# Mutations in a nanobody designed against a DUF3168 domain-containing protein

The target is a DUF3168 domain-containing protein from Oxalobacteraceae.

Target sequence (possibly a single domain): MSVEAKITTALSAIDELALPDGEAAVYQDDFPQPEKGEPKWPAVRFTLMPGEVHADISGDGDEDTDDIRVQIDVVSKTPKERRVIWDKVRAAMKKIDPPALLQAPPDMSRDLETKTYRAMGDWVIYGSSE

Starting nanobody, numbered sequentially along the chain: QVQLQESGGGLVQAGGSLRLSCAASERILDLFIVGWFRQAPGREREFLAQIVLRTGYKYYAESVKDRTTISRDNAKNTVYLEMNNLNADDTGIYFCAAALDYGDGGPGEYHYWGQGTQVTVSS

Co-folded model of the target and the binder:
Amino acid sequence: MSVEAKITTALSAIDELALPDGEAAVYQDDFPQPEKGEPKWPAVRFTLMPGEVHADISGDGDEDTDDIRVQIDVVSKTPKERRVIWDKVRAAMKKIDPPALLQAPPDMSRDLETKTYRAMGDWVIYGSSE
Amino acid sequence: QVQLQESGGGLVQAGGSLRLSCAASERILDLFIVGWFRQAPGREREFLAQIVLRTGYKYYAESVKDRTTISRDNAKNTVYLEMNNLNADDTGIYFCAAALDYGDGGPGEYHYWGQGTQVTVSS
Repeated sequence: MSVEAKITTALSAIDELALPDGEAAVYQDDFPQPEKGEPKWPAVRFTLMPGEVHADISGDGDEDTDDIRVQIDVVSKTPKERRVIWDKVRAAMKKIDPPALLQAPPDMSRDLETKTYRAMGDWVIYGSSE
Repeated sequence: QVQLQESGGGLVQAGGSLRLSCAASERILDLFIVGWFRQAPGREREFLAQIVLRTGYKYYAESVKDRTTISRDNAKNTVYLEMNNLNADDTGIYFCAAALDYGDGGPGEYHYWGQGTQVTVSS
């Protein structure tokens, strides 16, 4: 199972993101753009970041290119809902194997145009432990 | 400990359909994921489908997603697999499996396995 499928499956266990017919409001890269209306909120998207290459390592062995960096955005209509879903995202990412580790406190914002609340975070999934 | 029992196997005509049941000894809402696998003679065990039991989110192997449905009935404590348009390549032993928490999507991450039910597709 791909890393993308693992992340989607884990986040799709979050009750608030469930949609009818066994679907989930969990998306890769982009939220859906319906022809009429707006995407259904709450929703989550994730983006896999390009790996970094660190040329300062003397050997050819332990490069950071084995790490997978994941950005996750939670969008909701209320700050309370944003907090609930954010906490469940953190818990879900710890449950994948290998676990994803949050790298910094989340970036919290509000979009006045869409009247939504956003939480964004960066995770790393380490490819191997020394 | 979770015990799983498959049923619904047997002889099926080519072009026909199968509907398998996986009955769990515990409440399925206490499980994280139930998946279906199959193994044809001389081949490796193949993932078919899985369902996240709290939310009903479903994930299918690309090779079978166009003719396969996984579903659940919480009141009957049962997970189902339906597959249409069967052919000889669908012959094999079908297994359900369960996990209590999330891991990799291969057979190694499912900790509880049923005994399997034989499906034979005849022409």

All structures and effects on binding described here are computed, and none has been measured experimentally.

Trial 1. The binder mutation Y57F, in CDR2, improves predicted binding, and the variant becomes the parent. The starting design has no reliable placement, whereas F57 rests against target helix residues T8 and S12 and target loop residues E23 and A24. Only a hydroxyl is removed, suggesting that this site accepts the ring but has no room or partner for its polar tip.

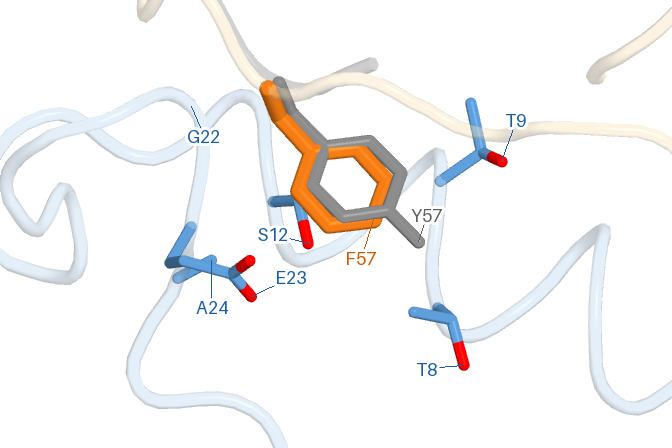
Y57F near target T8, S12, E23 and A24, with the old side chain gray, the new one orange and target residues blue. Only one of the repeated predictions is pictured each time, with dashes for its possible hydrogen bonds; the text goes by what most predictions agree on, which may be fewer bonds.

Trial 2. Together, R54K and Y59T in CDR2 and G103K in CDR3 reduce predicted binding. K54 loses arginine's salt bridge to target D15, T59 gives up packing against target M1 and A5, and K103 finds no lasting partner. The hydrogen bond from binder Q50 to target T9 and the salt bridge from binder D101 to target K95 also disappear. No single mutation can be blamed.

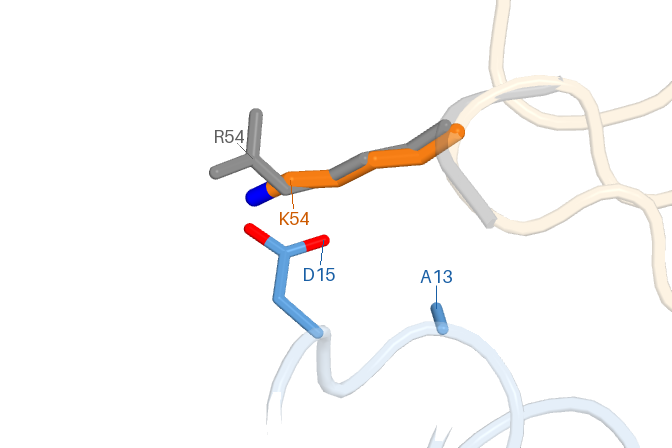
R54K beside target A13 and D15.

Trial 3. With K58H, Y59R and G103M, predicted affinity decreases sharply, and the binder cannot be placed reliably. In the parent, K58 pairs backbone to backbone with target G22, Y59 lies against target M1 and A5, and G103 grazes target K95. A charged arginine may suit the nonpolar partners of position 59 poorly, though the three effects are not separated.

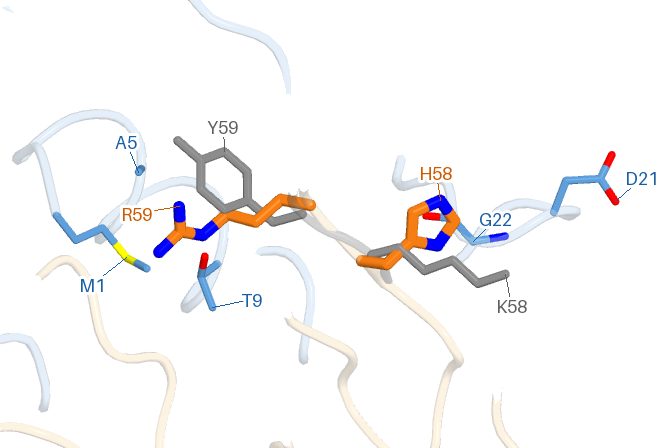
Y59R and K58H overlaid on the parent's pose, near target M1, A5 and G22.

Trial 4. Combining V52I, F57L and G103L is expected to hurt binding severely. No dependable pose remains, whereas the parent fits V52 of CDR2 against target A13 and F57 between the target's helix and loop. All three replacements are hydrophobic, which suggests that shape matters as well as nonpolar character.

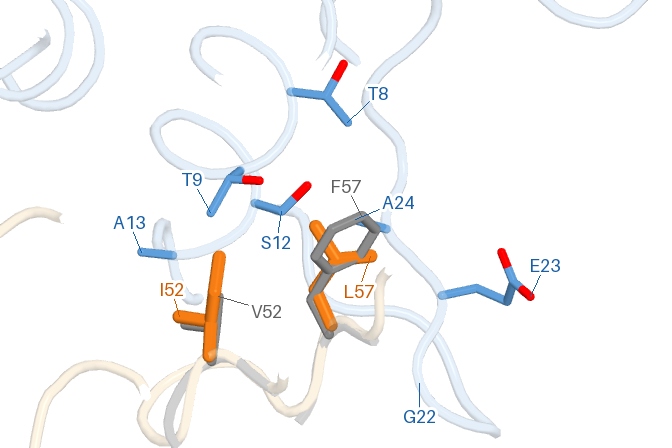
F57L and V52I overlaid on the parent's pose, near target T8, S12, A13 and A24.

Trial 5. Y59M is predicted to boost binding and is carried forward. Where tyrosine meets target M1 and A5, methionine meets target A5 and T8, so its flexible chain may follow the helix more closely. Binder F32 gains packing against target T9, as does binder Y102 against target A92, although the salt bridge from binder D101 to target K95 is lost.

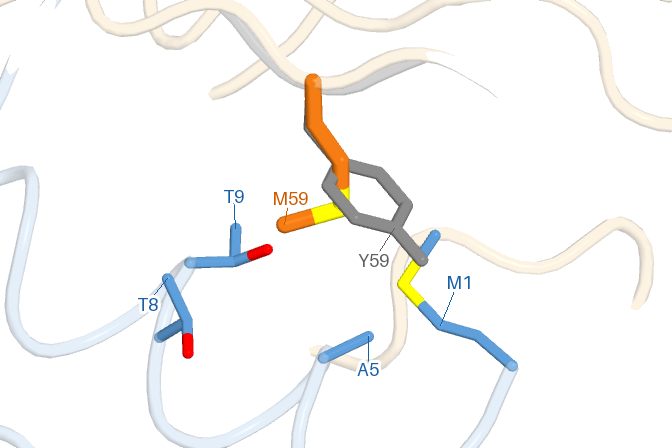
Y59M among target M1, A5, T8 and T9.

Trial 6. D104E, in CDR3, leaves predicted binding essentially unchanged, and the parent is retained. Neither residue contacts the target consistently, so lengthening the side chain while keeping its charge probably matters little.

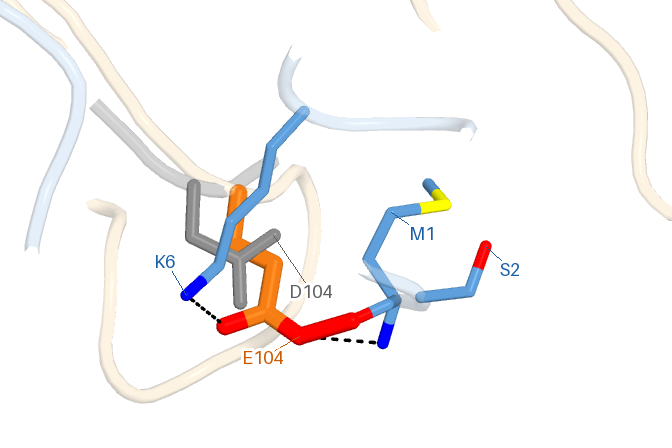
D104E with target M1, S2 and K6.

Trial 7. With the CDR3 mutations Y102L, P107A and E109D, predicted affinity increases, and all three pass into the new parent. Position 102 keeps its contact with target K95 and exchanges target A92 for A10. A107 reaches target I96, where proline had no stable contact, and position 109 stays near the like charge of target D97. Better nonpolar packing is a plausible cause, but no one mutation can take the credit.

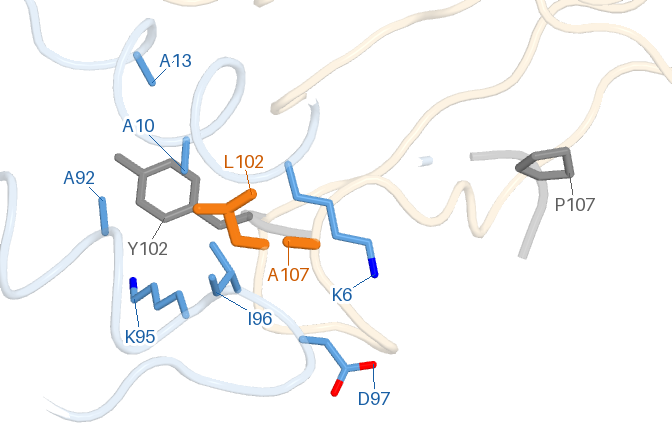
Y102L and P107A near target A10, A92, K95 and I96.

Trial 8. T55I, in CDR2, is predicted to diminish binding greatly. T55 hydrogen bonds to the backbone of target S12 and sits against target A13 and A18, while the variant has no trustworthy pose. Isoleucine lacks the hydroxyl and adds bulk, and both differences may contribute.

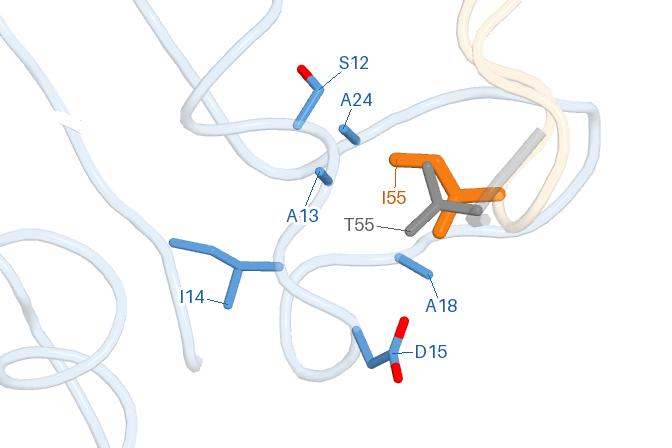
T55I near target S12, A13 and A18.

Trial 9. Predicted binding is strongly reduced by G108V in CDR3. Glycine only brushes target M1 and valine only brushes target T9, while binder F32 loses its packing against that threonine. These small changes explain little of so large an effect; the loop may need backbone angles that favor glycine.

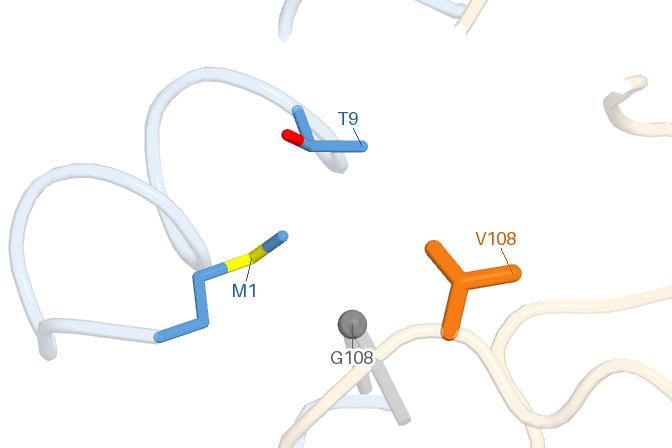
G108V with target M1 and T9.

Trial 10. F57L on its own causes a large decrease in predicted affinity. The parent's ring spans target T8, S12, E23 and A24, but with leucine the binder has no convincing placement. A branched aliphatic group apparently cannot replace the broad, flat ring, which could also account for trial 4.

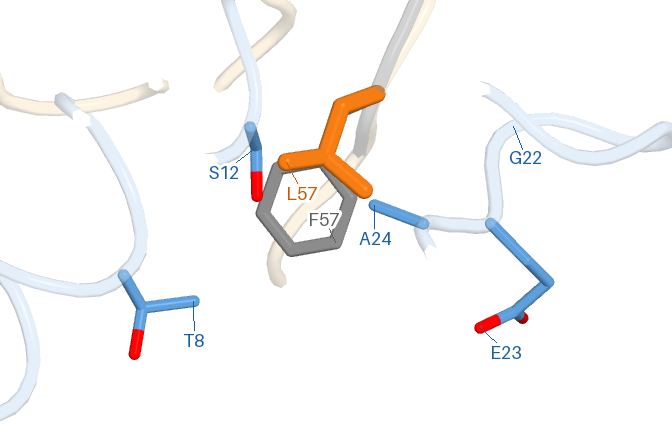
F57L overlaid on the parent's pose, near target T8, S12, E23 and A24.

Trial 11. G108L is expected to hurt binding. Glycine's glancing contact with target M1 becomes a glancing contact with target M1 and T9, so the added side chain gains no real packing. Leucine costs less than the smaller, β-branched valine, which points to backbone preference more than size.

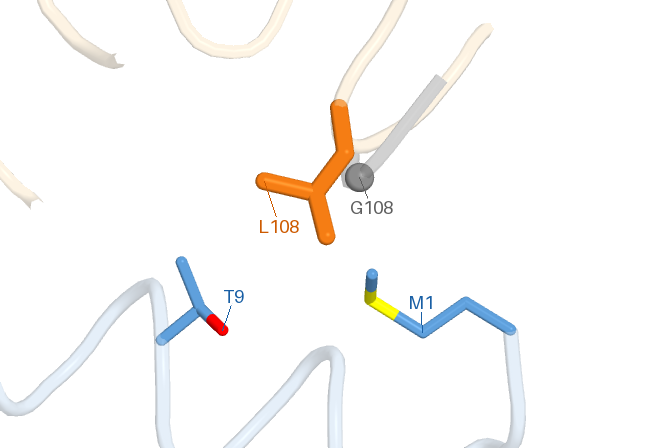
G108L with target M1 and T9.

Trial 12. When F32W in CDR1 is combined with R54K and D109T, predicted binding is greatly reduced. W32 gives up packing against target T9 and merely skims target A10 and A13. Binder K58 and L102 also lose their packing against target G22 and A10, respectively. K54 keeps the salt bridge to target D15, T109 replaces a like-charge pairing with a hydrogen bond to target D97, and binder G106 gains a backbone hydrogen bond with target K95. The lost packing seems to outweigh these polar gains, although the responsible mutation is not isolated.

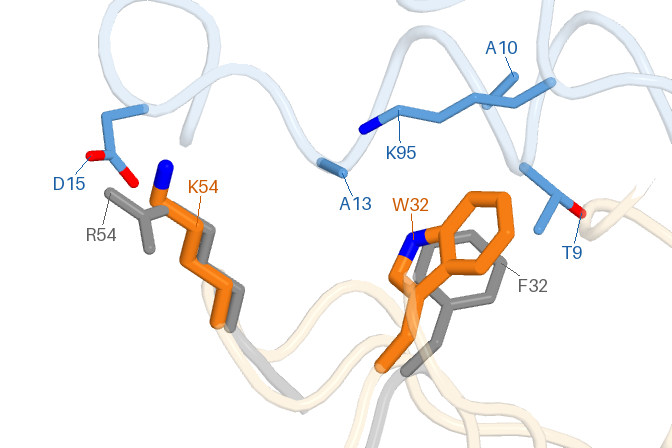
R54K and F32W near target T9, A10, A13 and D15.

Trial 13. Predicted affinity decreases with T55V. Valine lies against target A13 and D15 instead of A13 and A18, and it cannot hydrogen bond to the backbone of target S12. Binder F32 also shifts from target T9 to A13. Because valine closely matches threonine in shape, the result suggests that the hydroxyl itself is valuable.

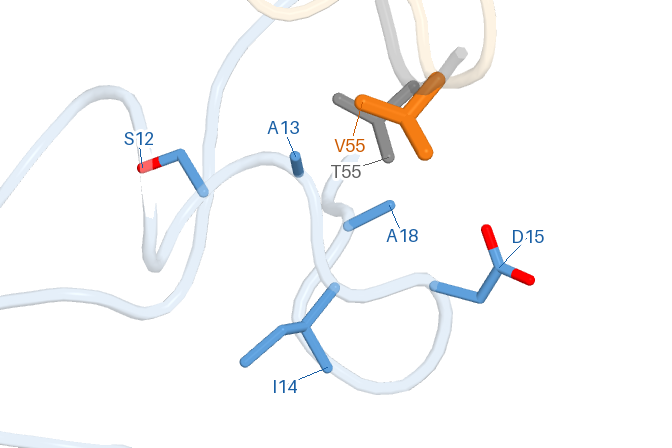
T55V near target S12, A13, D15 and A18.

Trial 14. V52T is predicted to diminish binding. Threonine preserves the contact with target A13 and even adds a hydrogen bond to target S12, so the contacts alone do not explain the loss. Stripping water from the hydroxyl may cost more than the new bond returns.

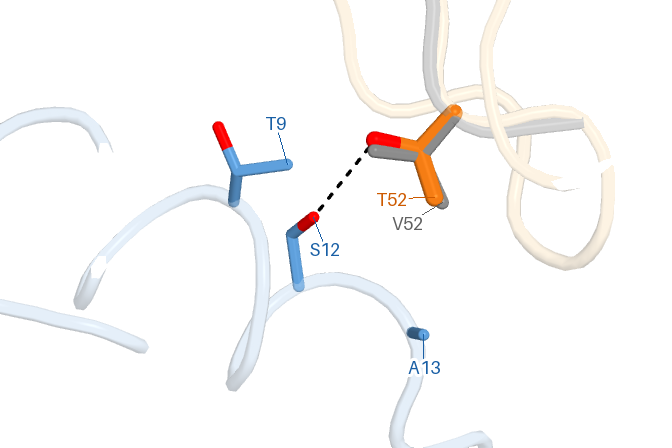
V52T beside target T9, S12 and A13.

Trial 15. T55Y is expected to hurt binding badly. Threonine's close fit against target S12, A13 and A18 gives way to an uncertain pose. Tyrosine has a hydroxyl too, but at the far end of a large ring it is unlikely to reach the same backbone partner.

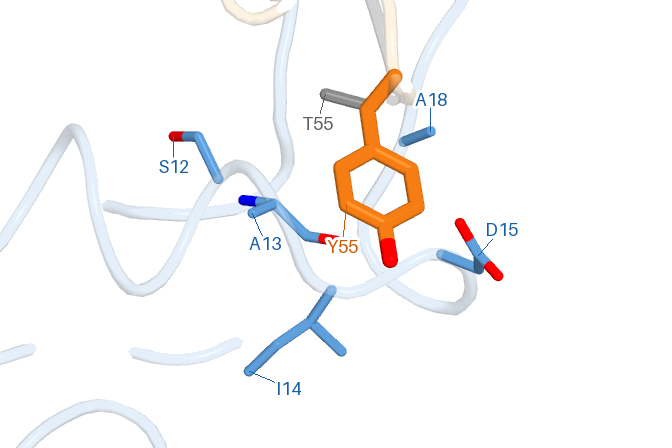
T55Y overlaid on the parent's pose, near target S12, A13 and A18.

Trial 16. With T55F, predicted binding is sharply reduced, and no reliable pose emerges. Phenylalanine cannot supply the hydrogen bond to target S12, and its ring probably crowds the space beside target A13 and A18.

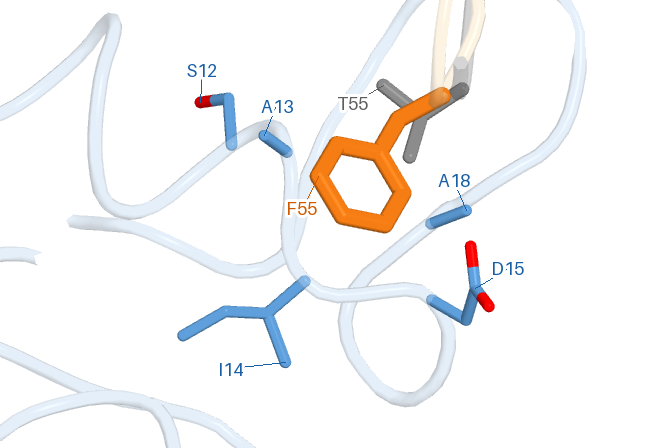
T55F overlaid on the parent's pose, near target S12, A13 and A18.

Trial 17. After L102D, predicted binding is about unchanged, and the parent is kept. Aspartate loses leucine's packing against target A10 and K95, but neighboring binder D101 now rests against that lysine and forms a salt bridge with it. The two arrangements may be worth roughly the same.

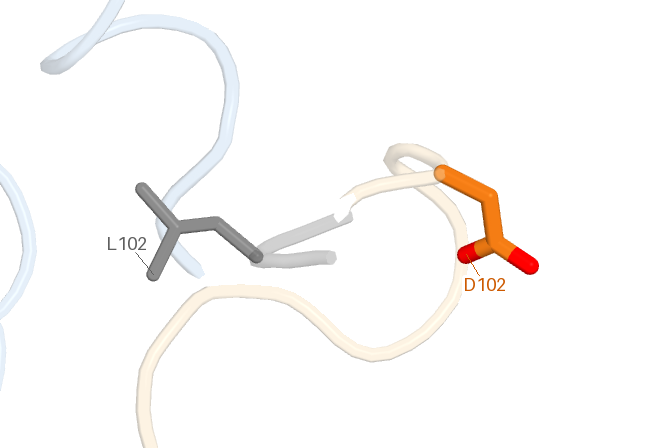
L102D with the parent overlaid on the variant's pose and no target residue close enough to draw.

Trial 18. The combination of I33V in CDR1, T55F and G106D in CDR3 greatly decreases predicted affinity and leaves the pose undetermined. In the parent, I33 and G106 only graze target T9 and D97, respectively, while T55 hydrogen bonds to target S12. D106 might repel target D97, but T55F alone produces a loss of this size in trial 16.

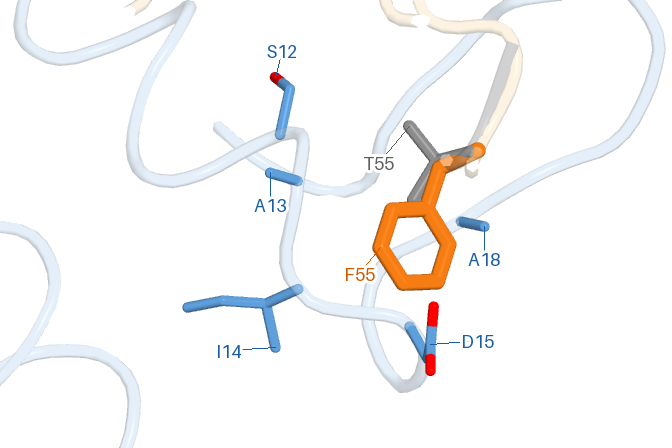
T55F in the triple variant, overlaid on the parent's pose near target S12, A13 and A18.

The best design overall is that of trial 7, carrying Y57F, Y59M, Y102L, P107A and E109D. Its predicted binding is greatly improved over the start, and its interface is modelled with moderate confidence.

Final sequence: QVQLQESGGGLVQAGGSLRLSCAASERILDLFIVGWFRQAPGREREFLAQIVLRTGFKMYAESVKDRTTISRDNAKNTVYLEMNNLNADDTGIYFCAAALDLGDGGAGDYHYWGQGTQVTVSS

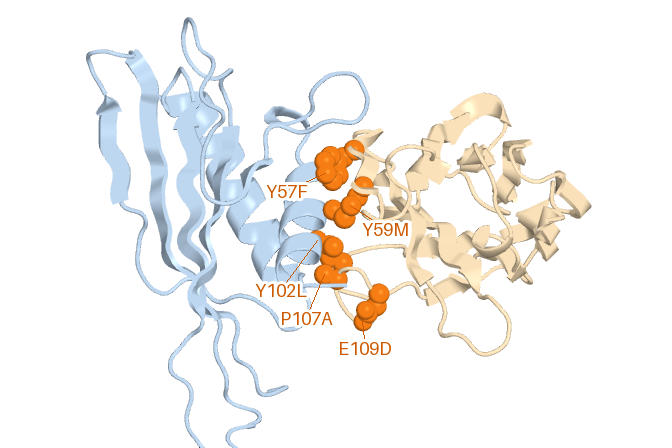
The final complex, with the target pale blue, the binder pale orange and side chains that differ from the start as orange spheres.

The predictions favor a binder whose CDR2 fits closely against the target's first helix and the loop that follows. Binder position 57 prefers phenylalanine to tyrosine or leucine, and position 55 calls for a compact threonine that can hydrogen bond to the backbone of target S12. Nonpolar valine suits position 52, against target A13, and flexible methionine suits position 59, against target A5 and T8. Binder Q50, R54 and K58 add polar links to target T9, D15 and G22, respectively, although none is tested alone.

Outside CDR2, the predictions favor glycine at binder position 108 and, on evidence from combined mutations only, F32 against target T9 and A107 against target I96. Binder positions 102 and 104 tolerate L102D and D104E. The changes to avoid are added bulk or loss of the hydroxyl at 55, loss of the ring at 57, a polar threonine at 52 and branched side chains at 108. An extra hydrogen bond does not by itself improve predicted binding at this site.